The target was a transketolase-like TK C-terminal-containing protein from Bacteroidales.

Target sequence: MRPVDAPAVTLVANGSEVSLLMEVAALLAKEGVEARVVSVPSIGLFLDQPADYRKSVIPNNAPVFGLTAGLPSTLRSVVGPFGEVFGLDHFGASAPYKVLDEKFGFTPQAVLERVRLYMSK

Starting minibinder sequence: SLHATLRGTTRQARRLIPALRREARRAPPGEARAIRDVIEQLAEITRRPGVKRLDLTIVMANEPGAETVARVLERVLASS

The two are predicted to dock like this:
């Protein structure tokens, strides 16, 4: 019996990256991996919440993967010390969504592969 | 804080959109904007092929509209 409220991985994003992570979660589900997607529109307001609340939304006893079209440092505090963040620190920040897809690996399959690699560690 | 959690199906998410639109039309401007942001996110998700089940949590801590979103979600999921 698997716990219903204990995801194998938590995927964190904001904006249009949330819908991409929903596709990644659907791909993971085909492999029997249950993922929670968490949308954090205001990182500052989330971080202002008590640690117990933050852990209830993003558990720290399982992998946490963040996706951002900007600098990975913007999600580092949200995903925690053992989490992984993928973003655009090599090409600058805030590239348009459609430019991000195939050119920079912002596709469901490419992000899935990054999540799998992270979870295998 | 407050968050809204949808653990269900894409069909249930689609039912949320018109219910949230009705609430956004009646809400003060700041609250309406927050609700419309949730609507847009749900619309983008429901258009993605292959997404059938959801475990989505939207962190809305101290944002206007959070209670409205949570109430609508509870109502829509309860009427399944």
């Amino acid at each position: 019996m698997r716990p219903v409220d204990a995801p194998a991985v938590t995927l964190v994003a904001n904006g249009s990256e949330v819908s991409l992570l929903m596709e990644v979660a659907a791909l993971l589900a085909k492999e029997g991996v249950e993922a929670r997607v968490v949308s954090v529109p205001s990182i500052g307001l989330f971080l202002d919440q008590p640690a117990d609340y933050r852990k209830s939304v993003i558990p720290n006893n399982a992998p946490v993967f963040g996706l951002t079209a900007g600098l990975p440092s913007t999600l580092r505090s949200v995903v925690g010390p053992f989490g992984e963040v993928f973003g655009l620190d090599h090409f600058g920040a805030s590239a348009p969504y459609k430019v991000l897809d195939e050119k920079f690996g912002f596709t469901p399959q490419a992000v899935l592969e990054r999540v799998r690699l992270y979870m295998s560690k | 804080s407050l968050h809204a959690t949808l653990r269900g199906t894409t069909r249930q998410a689609r039912r949320l959109i018109p219910a949230l639109r009705r609430e956004a039309r009646r809400a003060p401007p700041g609250e309406a904007r927050a609700i419309r942001d949730v609507i847009e996110q749900l619309a983008e998700i429901t258009r993605r092929p292959g997404v059938k089940r959801l475990d989505l949590t939207i962190v809305m801590a101290n944002e206007p509209g959070a209670e409205t979103v949570a109430r609508v979600l509870e109502r829509v999921l309860a009427s399944s």

Every structure and every outcome described here was estimated by computation, not measured.

## Round 1: Glu63

Leucine in place of the binder's Glu63 was predicted to be very damaging. This loop position kept target Leu45 and added Pro41, but binder Arg7 lost its salt bridge to target Asp5, and binder Asp55 left target Arg36. The starting sequence remained the working design.

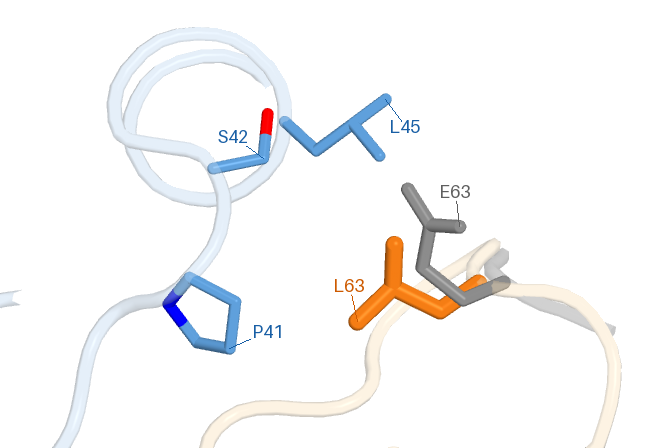
Leucine (orange) in place of Glu63 (gray), with target Pro41, Ser42 and Leu45 in blue. Only one of the repeated predictions is pictured each time, with dashes for its possible hydrogen bonds; only those that persist from model to model count as bonds in the text.

## Round 2: His3

With valine in place of His3, in the first strand, predicted binding was much weaker. Histidine had both rested against target Tyr53 and hydrogen-bonded to it. Valine kept only the packing, suggesting that the polar bond mattered. Binder Asp55 also came near the like-charged target Glu34.

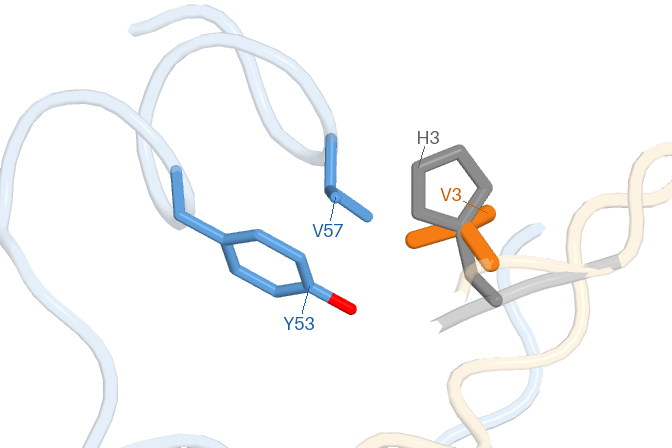
Valine in place of His3, with target Tyr53 and Val57.

## Round 3: Ser1 and His3

Tryptophan in place of Ser1 and lysine in place of His3 gave a large predicted loss. Ser1 had lacked a steady partner, whereas His3 had bonded to target Tyr53. The mutant could not be placed reliably, so neither mutation could be singled out.

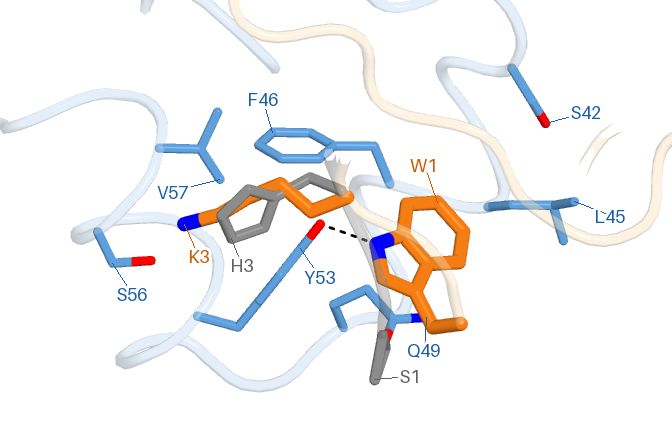
Tryptophan and lysine in place of Ser1 and His3, with target residues including Gln49 and Tyr53.

## Round 4: Leu2

Alanine in place of Leu2 was expected to make a much weaker binder. The loop leucine had only grazed target Tyr53, and alanine gained a backbone hydrogen bond to it. Binder Arg7 lost its bridge to target Asp5, but the contacts did not clearly explain so large a drop.

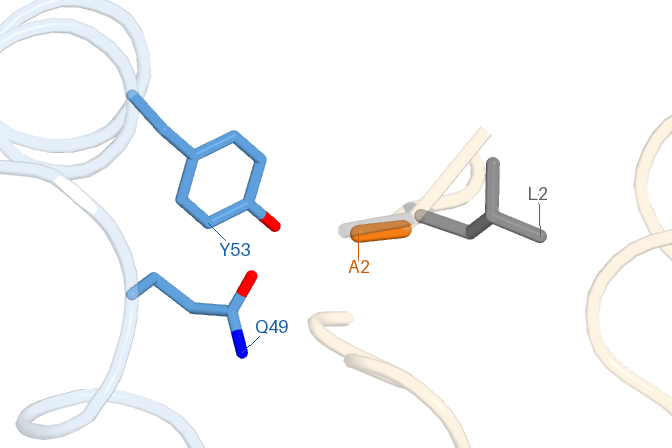
Alanine in place of Leu2, with target Gln49 and Tyr53.

## Round 5: Gly50

With glutamate in place of Gly50, the modelled interface deteriorated. The loop glycine had brushed target Ala26, while glutamate lay against target Glu23, where the negative charges probably repelled each other. The bridge from binder Arg7 to target Asp5 also disappeared.

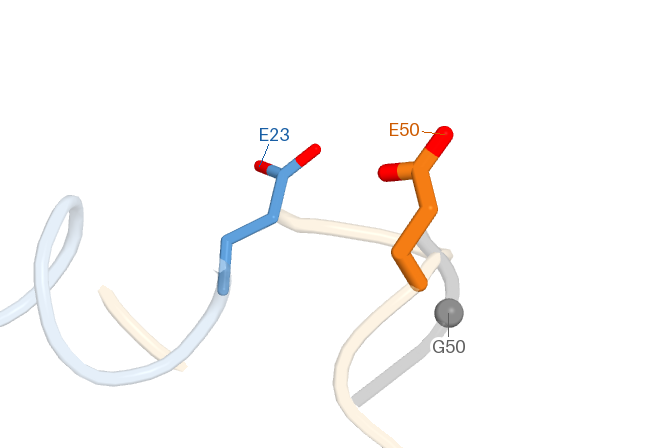
Glutamate in place of Gly50, with target Glu23.

## Round 6: Thr57

Arginine in place of Thr57 was predicted to be severely damaging. In the second strand, threonine had formed backbone hydrogen bonds with target Val37 and Ser39. No dependable complex emerged, perhaps because the long, charged side chain disturbed this strand pairing.

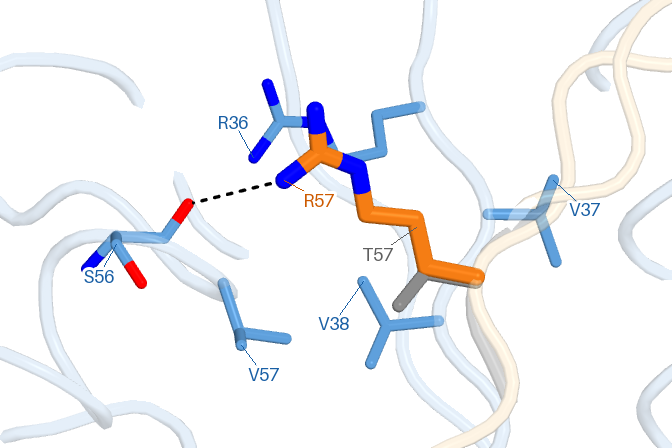
Arginine in place of Thr57, with target residues including Arg36, Val37 and Val38.

## Round 7: Glu44 and Val59

Glycine in place of Glu44 and proline in place of Val59 made predicted binding far weaker, and the binder's placement became uncertain. Glu44, in the second helix, had only skimmed the target. Val59 had touched target Val40 and Phe46 and paired with the backbone of Ser39. Proline lacks a backbone amide hydrogen, making it the likelier cause.

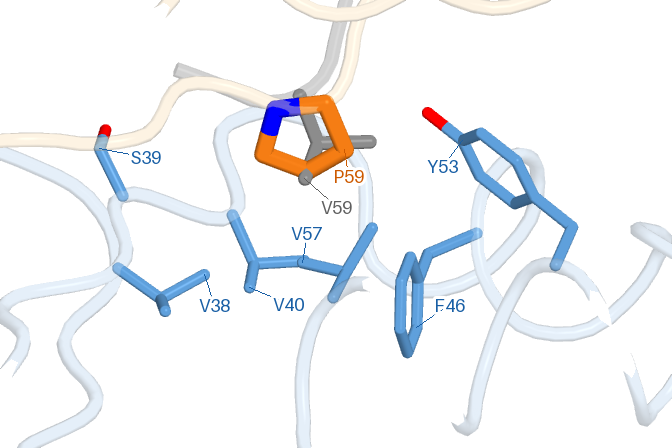
Proline in place of Val59, with target residues including Ser39, Val40 and Phe46.

## Round 8: His3 and Asp37

Leucine in place of His3, with glutamate in place of Asp37, brought a large predicted loss. Leucine met target Tyr53 and Val57 but, like valine, lost the hydrogen bond, a plausible though unisolated cause. Helix position 37 had no steady partner either way. Binder Val59 also left target Val40, and binder Asp55 neared target Glu34.

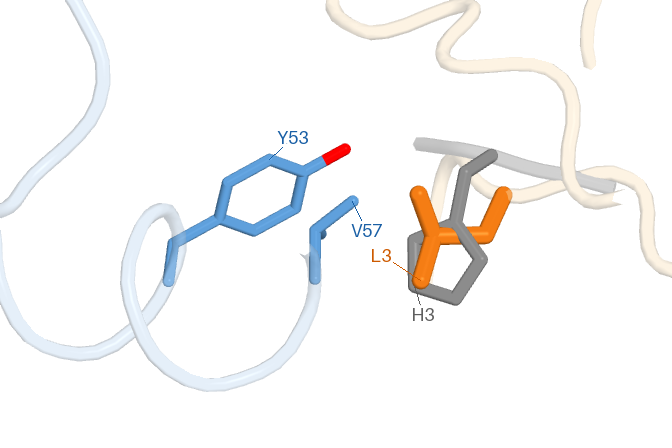
Leucine in place of His3, with target Tyr53 and Val57.

## Round 9: Ile45 and Leu56

Valine in place of Ile45 and isoleucine in place of Leu56 were together predicted to be very damaging. Both original residues had leaned on target Met22, with Ile45 also reaching target Ser19 and Leu56 target Val37. The mutant had no reliable placement, hinting that shape mattered here as well as hydrophobicity.

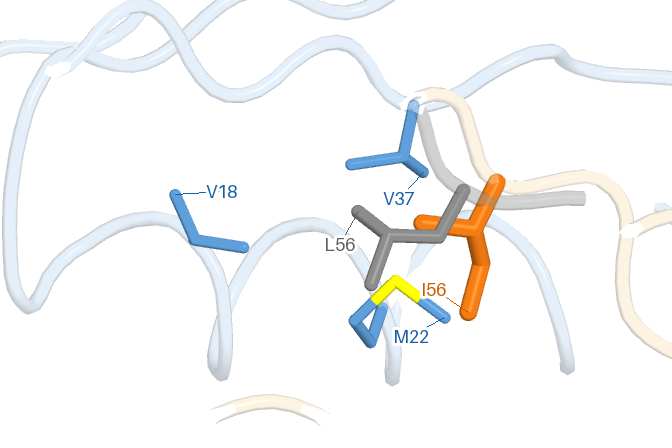
Isoleucine in place of Leu56, with target Val18, Met22 and Val37.

## Round 10: Glu63

Methionine in place of Glu63 weakened predicted binding. It traded target Leu45 for Pro41, while binder His3, Arg7 and Val59 lost interactions with target Tyr53, Asp5 and Val40, respectively. As with leucine, a nonpolar residue here seemed to unsettle other contacts.

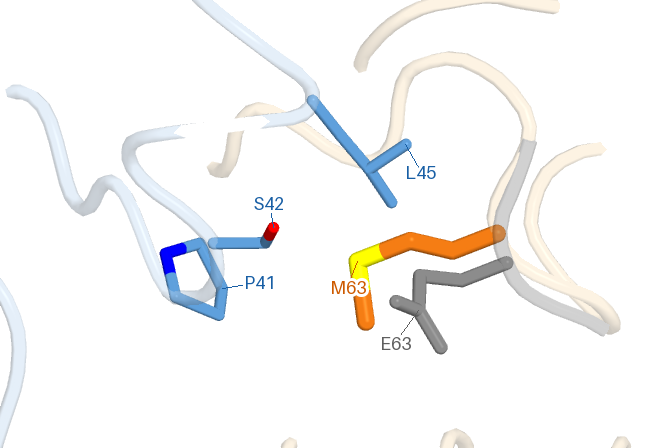
Methionine in place of Glu63, with target Pro41, Ser42 and Leu45.

## Round 11: Ser1 and Arg48

Glutamine in place of Ser1 and tyrosine in place of Arg48 were expected to give a far weaker binder. From its loop, Arg48 had formed a salt bridge with target Glu23, hydrogen-bonded to Ser19 and Tyr97, and lain against Leu20. Losing its charge probably hurt, although the mutant complex was too uncertain to show how.

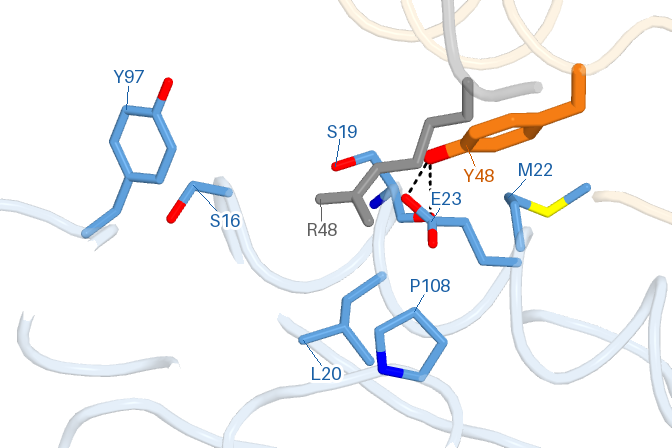
Tyrosine in place of Arg48, with target residues including Ser19, Leu20, Glu23 and Tyr97.

## Round 12: Ile45

Tryptophan in place of Ile45 caused a large predicted loss, and no trustworthy complex was found. Isoleucine had fitted against target Ser19 and Met22 from the second helix, where the bulky indole may have had too little room.

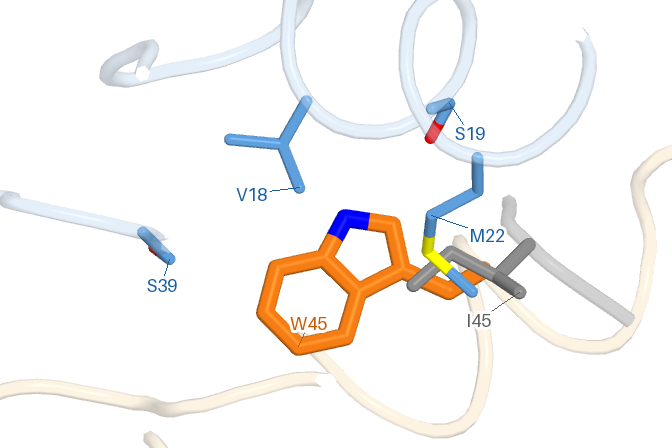
Tryptophan in place of Ile45, with target Val18, Ser19, Met22 and Ser39.

## Round 13: Glu63

Aspartate in place of Glu63 was predicted to be damaging. It kept the charge but, being shorter, lost steady contact with target Leu45. Alongside leucine and methionine, this suggested that glutamate's reach and polarity both counted. The working design was still the starting sequence.

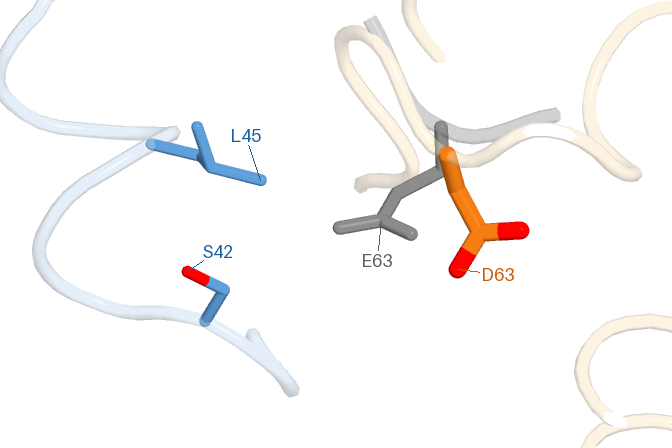
Aspartate in place of Glu63, with target Ser42 and Leu45.

## Round 14: Asn62

Glycine in place of Asn62 was predicted to be advantageous and entered the working design. Asparagine had no steady partner and glycine only grazed target Leu45, so contacts explained little. Glycine's backbone freedom may have helped the loop settle.

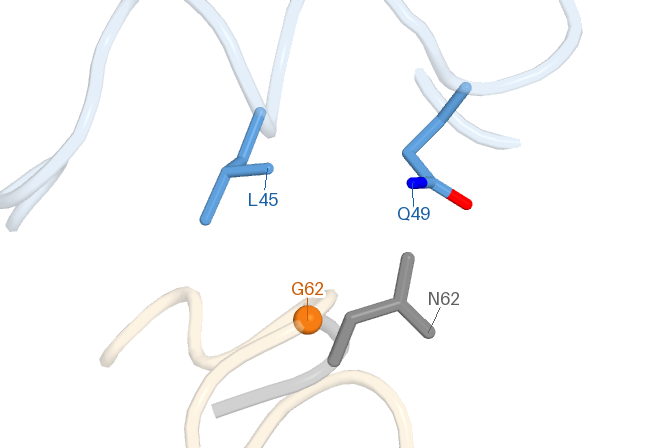
Glycine in place of Asn62, with target Leu45 and Gln49.

## Round 15: Leu2

Arginine in place of Leu2 was predicted to be tolerated. In the new working design, leucine already lay against target Tyr53 and bonded to it through the backbone. Arginine kept both interactions and added a hydrogen bond to target Gln49, without evident benefit, so leucine stayed.

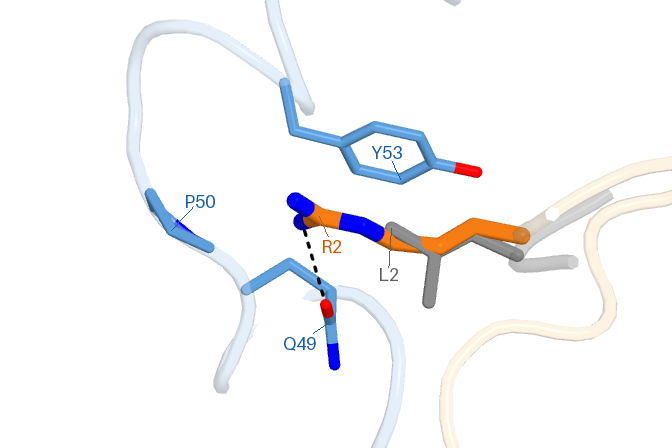
Arginine in place of Leu2, with target Gln49, Pro50 and Tyr53.

## Round 16: Arg48 and Leu56

With serine in place of Arg48 and phenylalanine in place of Leu56, the modelled interface deteriorated sharply. Serine gave up target Ser19, Leu20 and Glu23 and merely brushed Met22. Phenylalanine kept target Val37 but exchanged Met22 for Ser39, and binder Ile45 left target Ser19. Either mutation could have been responsible.

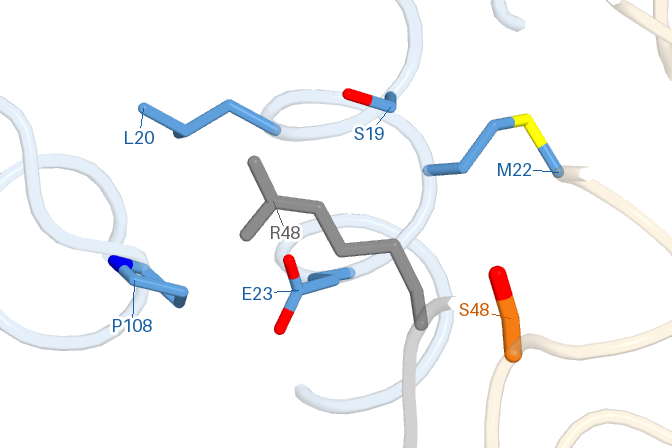
Serine in place of Arg48, with target residues including Ser19, Leu20, Met22 and Glu23.

## Round 17: Gln41 and Glu44

Isoleucine in place of Gln41 and lysine in place of Glu44, both in the second helix, left predicted binding about the same and were not kept. Isoleucine retained target Val18 but lost the hydrogen bond to Ser39, while lysine settled against target Ser16. Binder Arg7 gained target Val4, and binder Arg48 lost its bond to target Ser19. These shifts may have cancelled out.

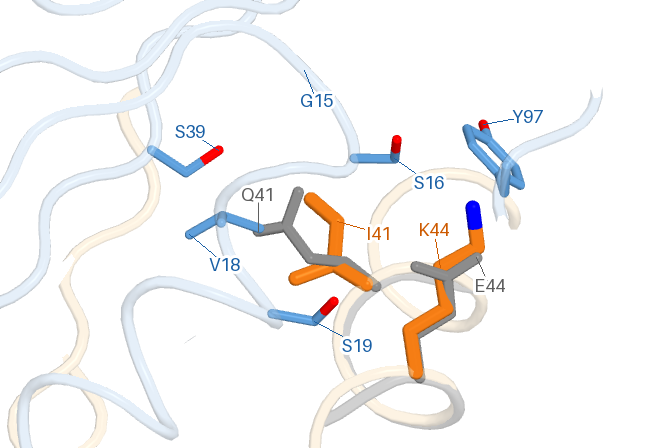
Isoleucine and lysine in place of Gln41 and Glu44, with target residues including Ser16, Val18 and Ser39.

## Round 18: Arg48

Asparagine in place of Arg48 made predicted binding much weaker. It touched and hydrogen-bonded to target Glu23 but lost the salt bridge, along with target Ser19 and Leu20. New contacts from binder His3, Glu44 and Ala61 did not compensate, suggesting a need for arginine's charge and length.

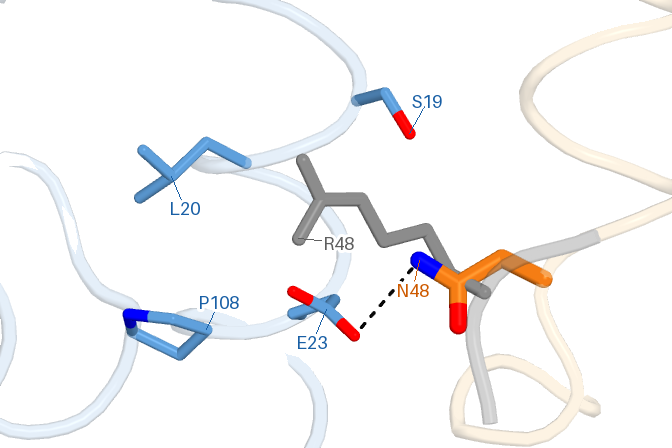
Asparagine in place of Arg48, with target Ser19, Leu20, Glu23 and Pro108.

## Round 19: Glu44 and Thr46

Glycine in place of Glu44 and valine in place of Thr46 produced a predicted gain, and both joined the working design. Glutamate had skimmed target Ser16 and Ser19, glycine skimmed only Ser19, and helix position 46 had no steady partner before or after. The contacts did not explain the gain, and neither mutation could be credited alone.

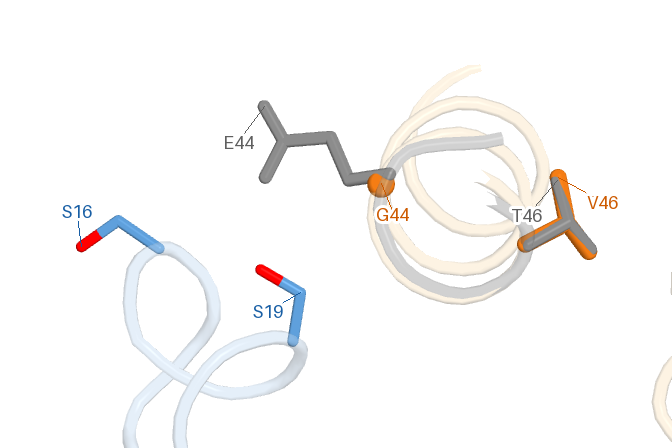
Glycine and valine in place of Glu44 and Thr46, with target Ser16 and Ser19.

## The final design

The best design carried glycine in place of Glu44, valine in place of Thr46 and glycine in place of Asn62. It was expected to be a much stronger binder than the start, and its interface was modelled with confidence.

Final sequence: SLHATLRGTTRQARRLIPALRREARRAPPGEARAIRDVIEQLAGIVRRPGVKRLDLTIVMAGEPGAETVARVLERVLASS

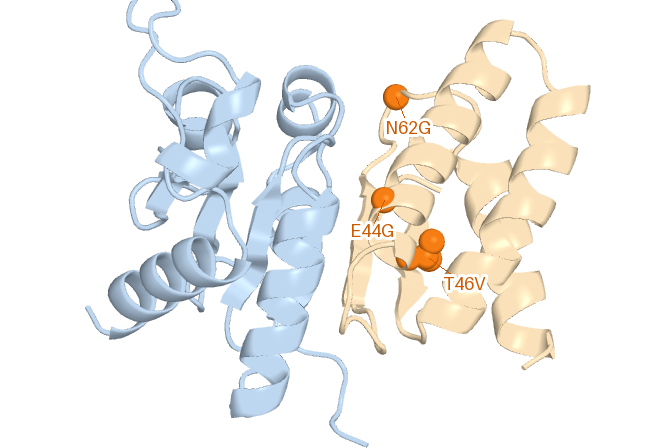
The final complex, with the target pale blue, the binder pale orange and the side chains that differ from the start as orange spheres.

The predictions favored a binder whose strand from Asp55 to Val59 paired with the target backbone at Val37 and Ser39. Around target Met22 they favored aliphatic side chains, namely binder Ile45, Val51, Leu54 and Leu56. The preferred polar residues were a long, positive arginine at 48 for target Glu23, a hydrogen-bonding histidine at 3 for target Tyr53, and a glutamate at 63 that reached target Leu45.

They disfavored proline or arginine where tried in the pairing strand, reshaped side chains at binder positions 45 and 56, nonpolar residues at 3 and 63, and a negative charge beside target Glu23, though some of this rested on paired mutations. The predicted gains came from positions with little or no target contact, while the central interactions stayed intact.